Client: What is the target, and where does the antibody sit on it?

Consultant: It is an HTH merR-type domain-containing protein. The site spans several helices and their adjoining loops.

Client: Here is the target sequence: MRIGELCAKTGLSKETVRYYERQGLLENIPQPNRSNNYKVYSAVDLQRLNMIKHAKMLGFTLAEIAEVLAVWVDDKFTAEQKQASLRRKLQQLEEKEAALTELRARMKNALNKVGQPCVDAF

And the starting Fv, numbered sequentially along each chain: VH: EVQLVQSGAEVKKPGESLKISCKGSGYYFTNYFMGWVRQMPGKGLEWMGIIRPKNSQTRYSPSFQGQVTISADKSITTAYLQWSSLKASDTAMYYCARGLPVIGFSYWGQGTLVTVSS VL: DIVMTQTPLSSPVTLGQPASISCRSSQSLQFLFNDIILSWLQQRPGQPPRLLIYDASKRASGVPDRFSGSGAGTDFTLKISRVEAEDVGVYYCMQTFDLPFTFGGGTKVEIK

In silico complex, binder last:
């Protein structure tokens, strides 16, 4: 598929897709015999973009996403190595969840203290 | 283990051609970019260019555009840096580095010293 | 081109004391909220460069926790909490945010 269809399906801008491509996050398989230089993106590229989009919404960095992508698509990694990578990412997600829970509790405490004289709201 | 092994030191005269190599092992060669970095004697690091071996797409820093050619042969997992006509100012240490820009370039070759003198 | 400016040029430090190296970029290296496309490299005497820090603050594999990176936008810092003899060398910041990739001028760390 061409970049216009890819953008429509992912909701990402052309500039974002091109940036991810320049950073090596897409499959980027050359299109043979294309004289007009149109880039053709695969279903794997669509899947990767949706994965990147979802992970970014969860607060992961592109570096963290790239580390997982490199392990997942590399046939030389064993199932044990892939499991270890996923466990590490799961731990990072659990840490983010704990931090959000703590922040929410602090905000609730601040709300309960609104209007109280000379008391630390946080 | 990931290794980048570069070709040996070179002594050349101005006007001669040269092609130095960087052989990668211990990883899928086409899953990562390969970059070339120059370090002139007693100076800092300069990024020369980058290649994606999967499709041979290259991008050069403006200072090196037209001065060198970066290529790769994925069948032997080797990247190359090539001059058609060396200058005395090309005397430097040259490193290859493997990685992706967002995760950094974590593996470096041992370097190839190129000396160009009349 | 993104210009990377490092200070100081040289950082003589007493063994076991902290060191701090500053790097400033001519434009933001921040992509979205939490992507900061900045690396720190170490070059020990006579050796190739070694990646210490990527994404501004993440330590590369095998890098001791006495090395830490911080910063956002255009201002970045590498800290060594307790300098050891093996930390002698030149340190470079490097941006891989946009082509051409560029380095800072380097900061020499040495034991005084």

Consultant: All structures and binding effects discussed here are computed, with none measured in a laboratory.

Client: The first step is light-chain Y54H+D98Q. What happens?

Consultant: Framework Y54 touches target A63 and hydrogen-bonds to E67, while D98 in CDR-L3 grazes target R22. Predicted affinity is lower, so the start remains the running best. The variant cannot be placed reliably, and neither mutation can be blamed alone.

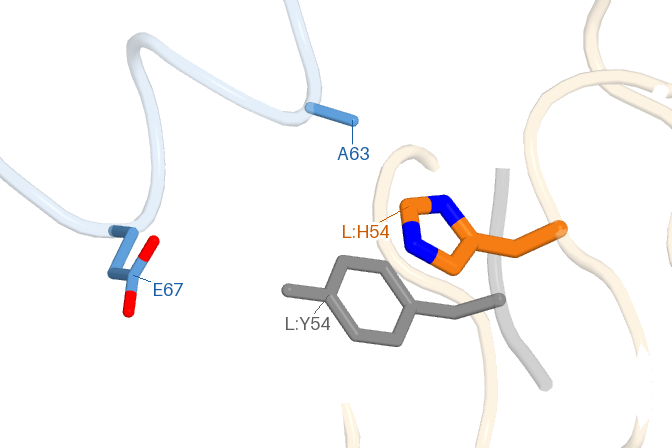
Light-chain Y54H beside target A63 and E67, with the old side chain gray, the new one orange and target residues blue. Dashes in these pictures mark polar contacts in a single prediction; a bond that most other predictions lack is treated as absent in the text.

Client: What about heavy-chain Y28L + light-chain D55G?

Consultant: Y28 in CDR-H1 lies against target D74, D75 and K76; D55 in CDR-L2 hydrogen-bonds to target T61 and touches A63. This variant is expected to be a weaker binder and is dropped. Its pose is uncertain, so losing the T61 bond is only a possible cause.

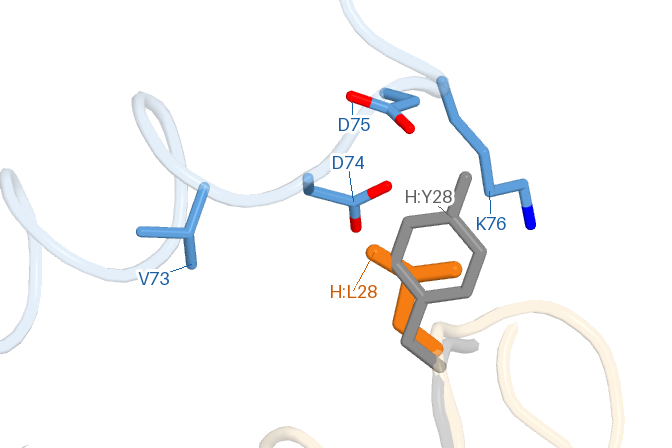
Heavy-chain Y28L with target V73, D74, D75 and K76.

Client: And heavy-chain V102P + light-chain L32G?

Consultant: V102 in CDR-H3 touches target Q23, L62 and A63, with its backbone hydrogen-bonded to Q23. L32 in CDR-L1 only brushes target Y20 and K56. Predicted affinity is much higher, making this the running best. Proline gives up the hydrogen bond but adds target L25 and A66, while glycine makes no lasting contact. Elsewhere, heavy-chain N31 and R52 gain bonds to the target backbone, and heavy-chain K54 loses a salt bridge. The ring may fit this hydrophobic patch and stiffen the loop, though either mutation could account for the gain.

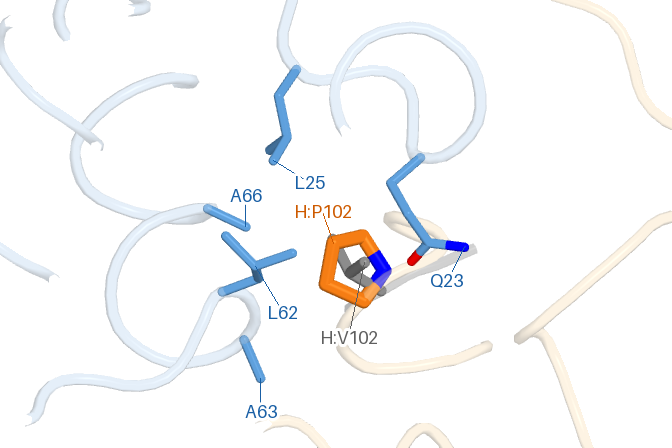
Heavy-chain V102P among target Q23, L25, L62, A63 and A66.

Client: On that background, what does light-chain D98Y do?

Consultant: D98 now forms a salt bridge with target R22. Predicted affinity is about the same, so aspartate stays. Tyrosine rests against R22, and that packing, with new contacts nearby, may offset the lost charge pair.

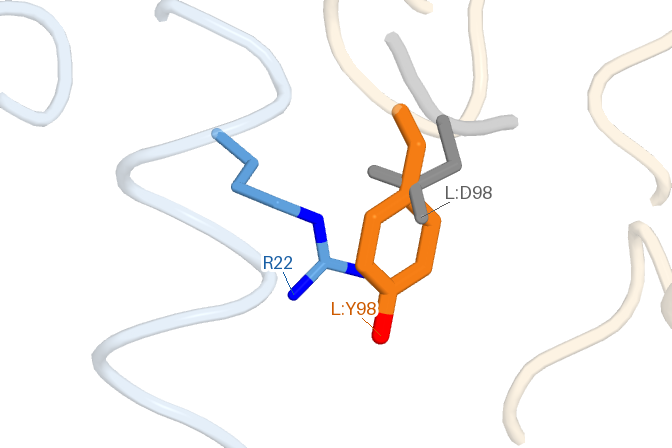
Light-chain D98Y beside target R22.

Client: How does heavy-chain F33S+Q57H fare?

Consultant: F33 in CDR-H1 touches target G24 and I29. Q57 in CDR-H2 contacts target N28 and hydrogen-bonds to the I29 backbone. There is little change in predicted affinity, and the running best stands. Neither new residue holds a contact, but heavy-chain K54 regains its salt bridge to target E27, perhaps compensating.

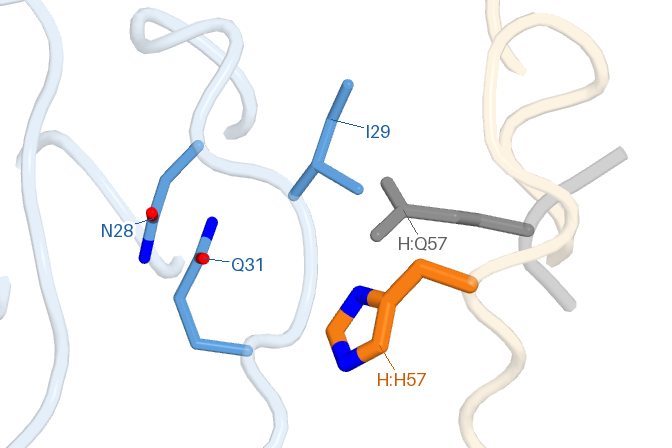
Heavy-chain Q57H with target N28, I29 and Q31.

Client: What comes of light-chain D35N+F97R?

Consultant: D35 in CDR-L1 forms a salt bridge with target K56, touches T61 and hydrogen-bonds to the L62 backbone. F97 in CDR-L3 leans on target Y19, its backbone bonded to Q23. The result is expected to be a weaker binder and is set aside. Asparagine keeps the L62 bond without the salt bridge; arginine trades Y19 packing for a backbone hydrogen bond. The missing negative charge is a plausible cause, although F97R may contribute.

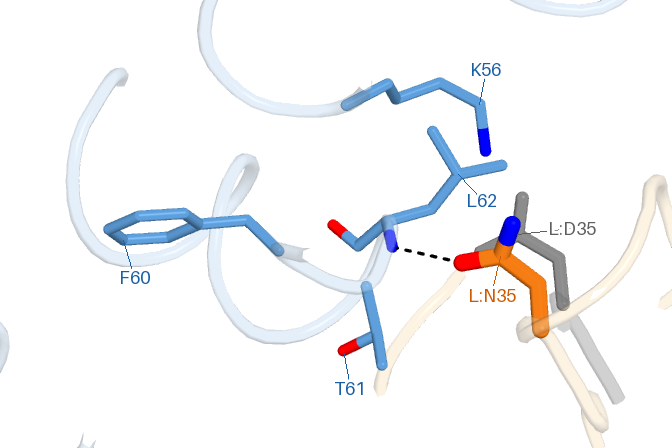
Light-chain D35N near target K56, F60, T61 and L62.

Client: What happens with heavy-chain P102D+I103N?

Consultant: P102 sits among target Q23, L25, L62, A63 and A66, and its CDR-H3 neighbor I103 touches target A63. Predicted affinity is far lower, so both original residues stay. No dependable pose emerges, but charged and polar side chains would probably pay heavily for shedding water against this mostly nonpolar surface. The two effects cannot be separated.

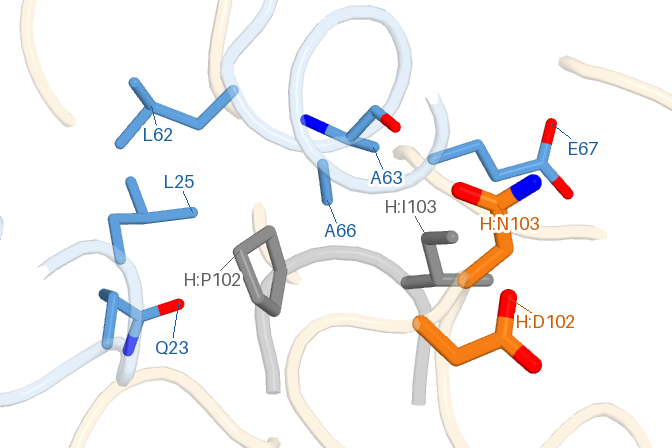
Heavy-chain P102D+I103N laid onto the earlier design's pose, with target Q23, L25, L62, A63, A66 and E67.

Client: What about heavy-chain N31F + light-chain N34H?

Consultant: N31 in CDR-H1 hydrogen-bonds to the backbone of target A70; N34 in CDR-L1 bonds to target K56 and the G59 backbone. Predicted affinity stays roughly level, and neither mutation is kept. Phenylalanine meets target L69, A70 and V73, while histidine merely skims T61. Added hydrophobic contact may balance the lost hydrogen bonds.

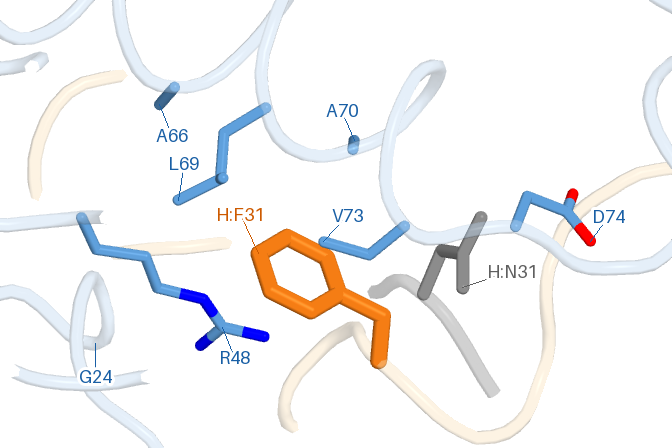
Heavy-chain N31F near target L69, A70 and V73.

Client: And light-chain D35N+K58H?

Consultant: D35 pairs with target K56, as before. K58 in CDR-L2 forms a salt bridge with target E64 but also lies near the similarly charged target K96. Predicted affinity is lower, leaving the running best in place. Asparagine again holds only the L62 hydrogen bond of its two polar links, histidine has no stable partner, and light-chain D55 loses its bond to target T61. Both D35N variants fare worse, which points toward the K56 salt bridge, though neither isolates it.

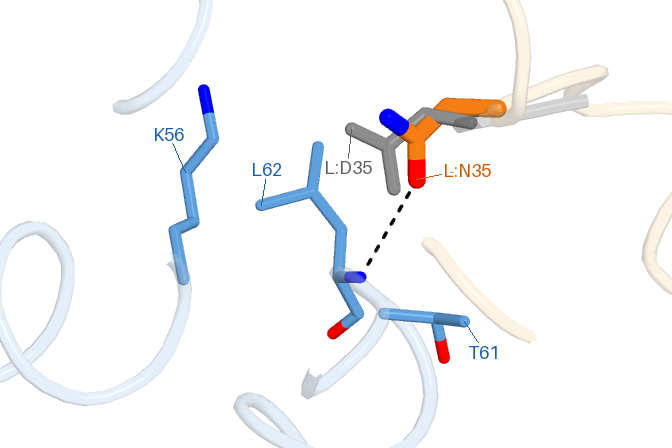
Light-chain D35N with target K56, T61 and L62.

Client: What does light-chain D35H do by itself?

Consultant: It replaces the same aspartate, which engages target K56, T61 and L62. This is expected to be a much weaker binder and is discarded. Here the loss belongs to position 35 alone. The new contacts are uncertain, but histidine lacks the negative charge and may be too bulky to keep the backbone bond that asparagine preserves.

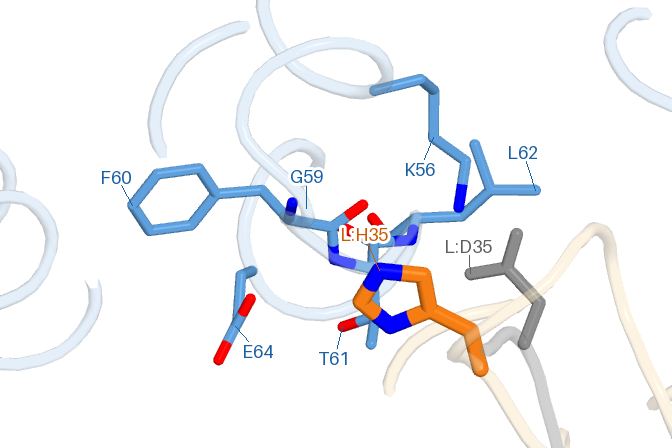
Light-chain D35H laid onto the earlier design's pose, near target K56, T61 and L62.

Client: How does light-chain L99Y fare?

Consultant: L99 in CDR-L3 has no persistent contact with the target. The variant is expected to be a stronger binder and becomes the running best. Tyrosine hydrogen-bonds to the backbone of target R22 and lies against R22 and P30. Light-chain F31 and I37 also pick up target E15 and Q23, respectively. The longer, hydroxyl-tipped side chain probably spans a gap that leucine cannot.

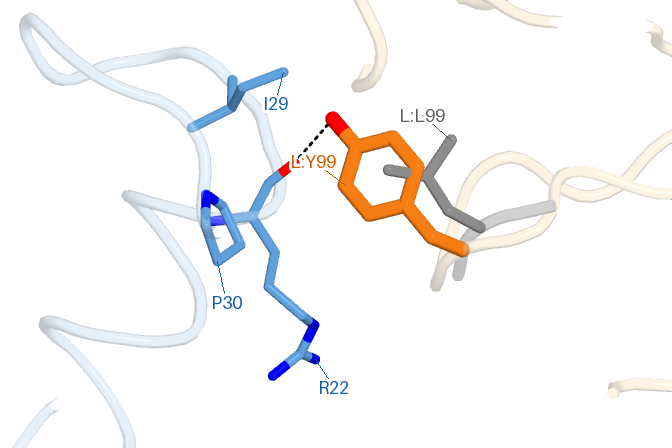
Light-chain L99Y with target R22, I29 and P30.

Client: With that carried forward, what about heavy-chain Y28I?

Consultant: Y28 now touches only target D74. Predicted affinity is essentially unchanged, and tyrosine stays. Isoleucine makes no consistent contact, suggesting that the D74 contact contributes little.

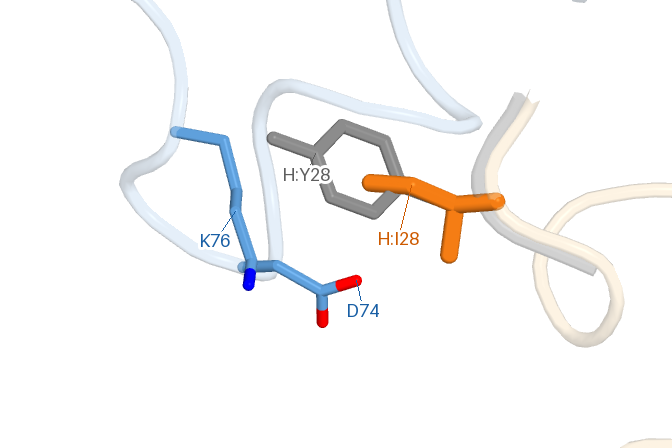
Heavy-chain Y28I beside target D74 and K76.

Client: And heavy-chain Y28I + light-chain F31Y?

Consultant: Y28 again starts against target D74, while F31 in CDR-L1 covers target E15, T16 and Y19. Predicted affinity is similar, so the pair is not adopted. Isoleucine reaches target K76, and the new tyrosine shifts to target Y19, Y20 and L62. Nearby contacts are both gained and lost, which looks like an even exchange.

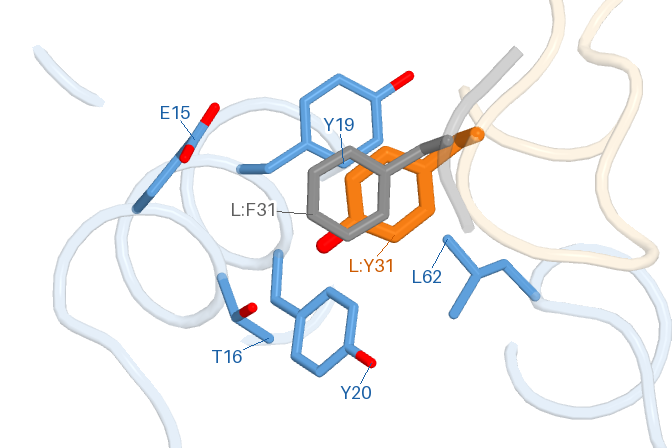
Light-chain F31Y among target E15, T16, Y19, Y20 and L62.

Client: What comes of heavy-chain R59Y?

Consultant: R59 in CDR-H2 hydrogen-bonds to the backbone of target P30 and touches P32. Predicted affinity holds about steady, and arginine remains. Tyrosine lies against both prolines, where ring packing may make up for the hydrogen bond.

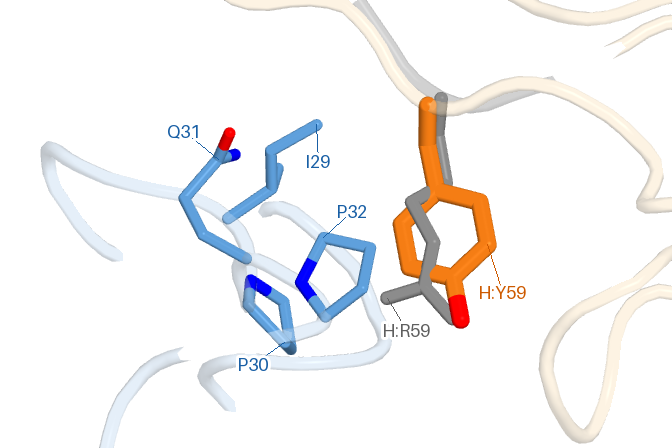
Heavy-chain R59Y with target I29, P30, Q31 and P32.

Client: Which design is best overall?

Consultant: The one carrying heavy-chain V102P and light-chain L32G+L99Y. Its predicted affinity is much higher than the start's, with moderate confidence in the modelled interface.

Its sequence is: VH: EVQLVQSGAEVKKPGESLKISCKGSGYYFTNYFMGWVRQMPGKGLEWMGIIRPKNSQTRYSPSFQGQVTISADKSITTAYLQWSSLKASDTAMYYCARGLPPIGFSYWGQGTLVTVSS VL: DIVMTQTPLSSPVTLGQPASISCRSSQSLQFGFNDIILSWLQQRPGQPPRLLIYDASKRASGVPDRFSGSGAGTDFTLKISRVEAEDVGVYYCMQTFDYPFTFGGGTKVEIK

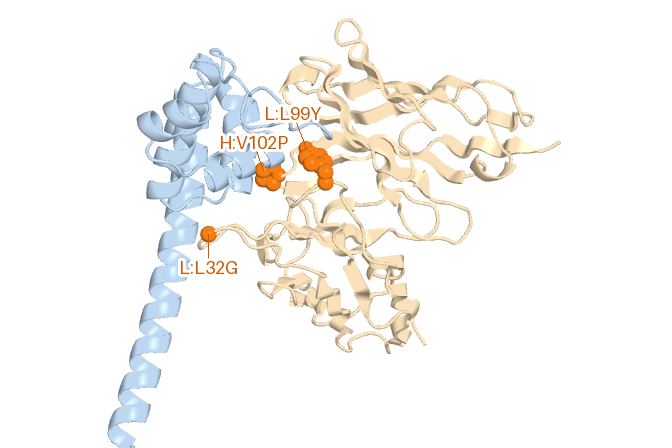
The whole final complex, with the target pale blue, the binder pale orange and side chains that differ from the start as orange spheres.

Client: So what does this target want from a binder?

Consultant: The predictions favor nonpolar residues at heavy-chain 102 and 103, here proline and isoleucine, against the target patch around L62, A63 and A66, although proline shares its credit with light-chain G32. They also favor a small acidic residue at light-chain 35, facing target K56 and the L62 backbone, and tyrosine at light-chain 99, reaching target R22 and P30. Heavy-chain 28 and 59 and light-chain 98 tolerate the single replacements tried.

They argue against making heavy-chain 102 and 103 polar together, and against replacing light-chain D35, especially with histidine. Light-chain Y54, D55, K58 and F97 also seem safer left alone, though that evidence comes only from paired mutations.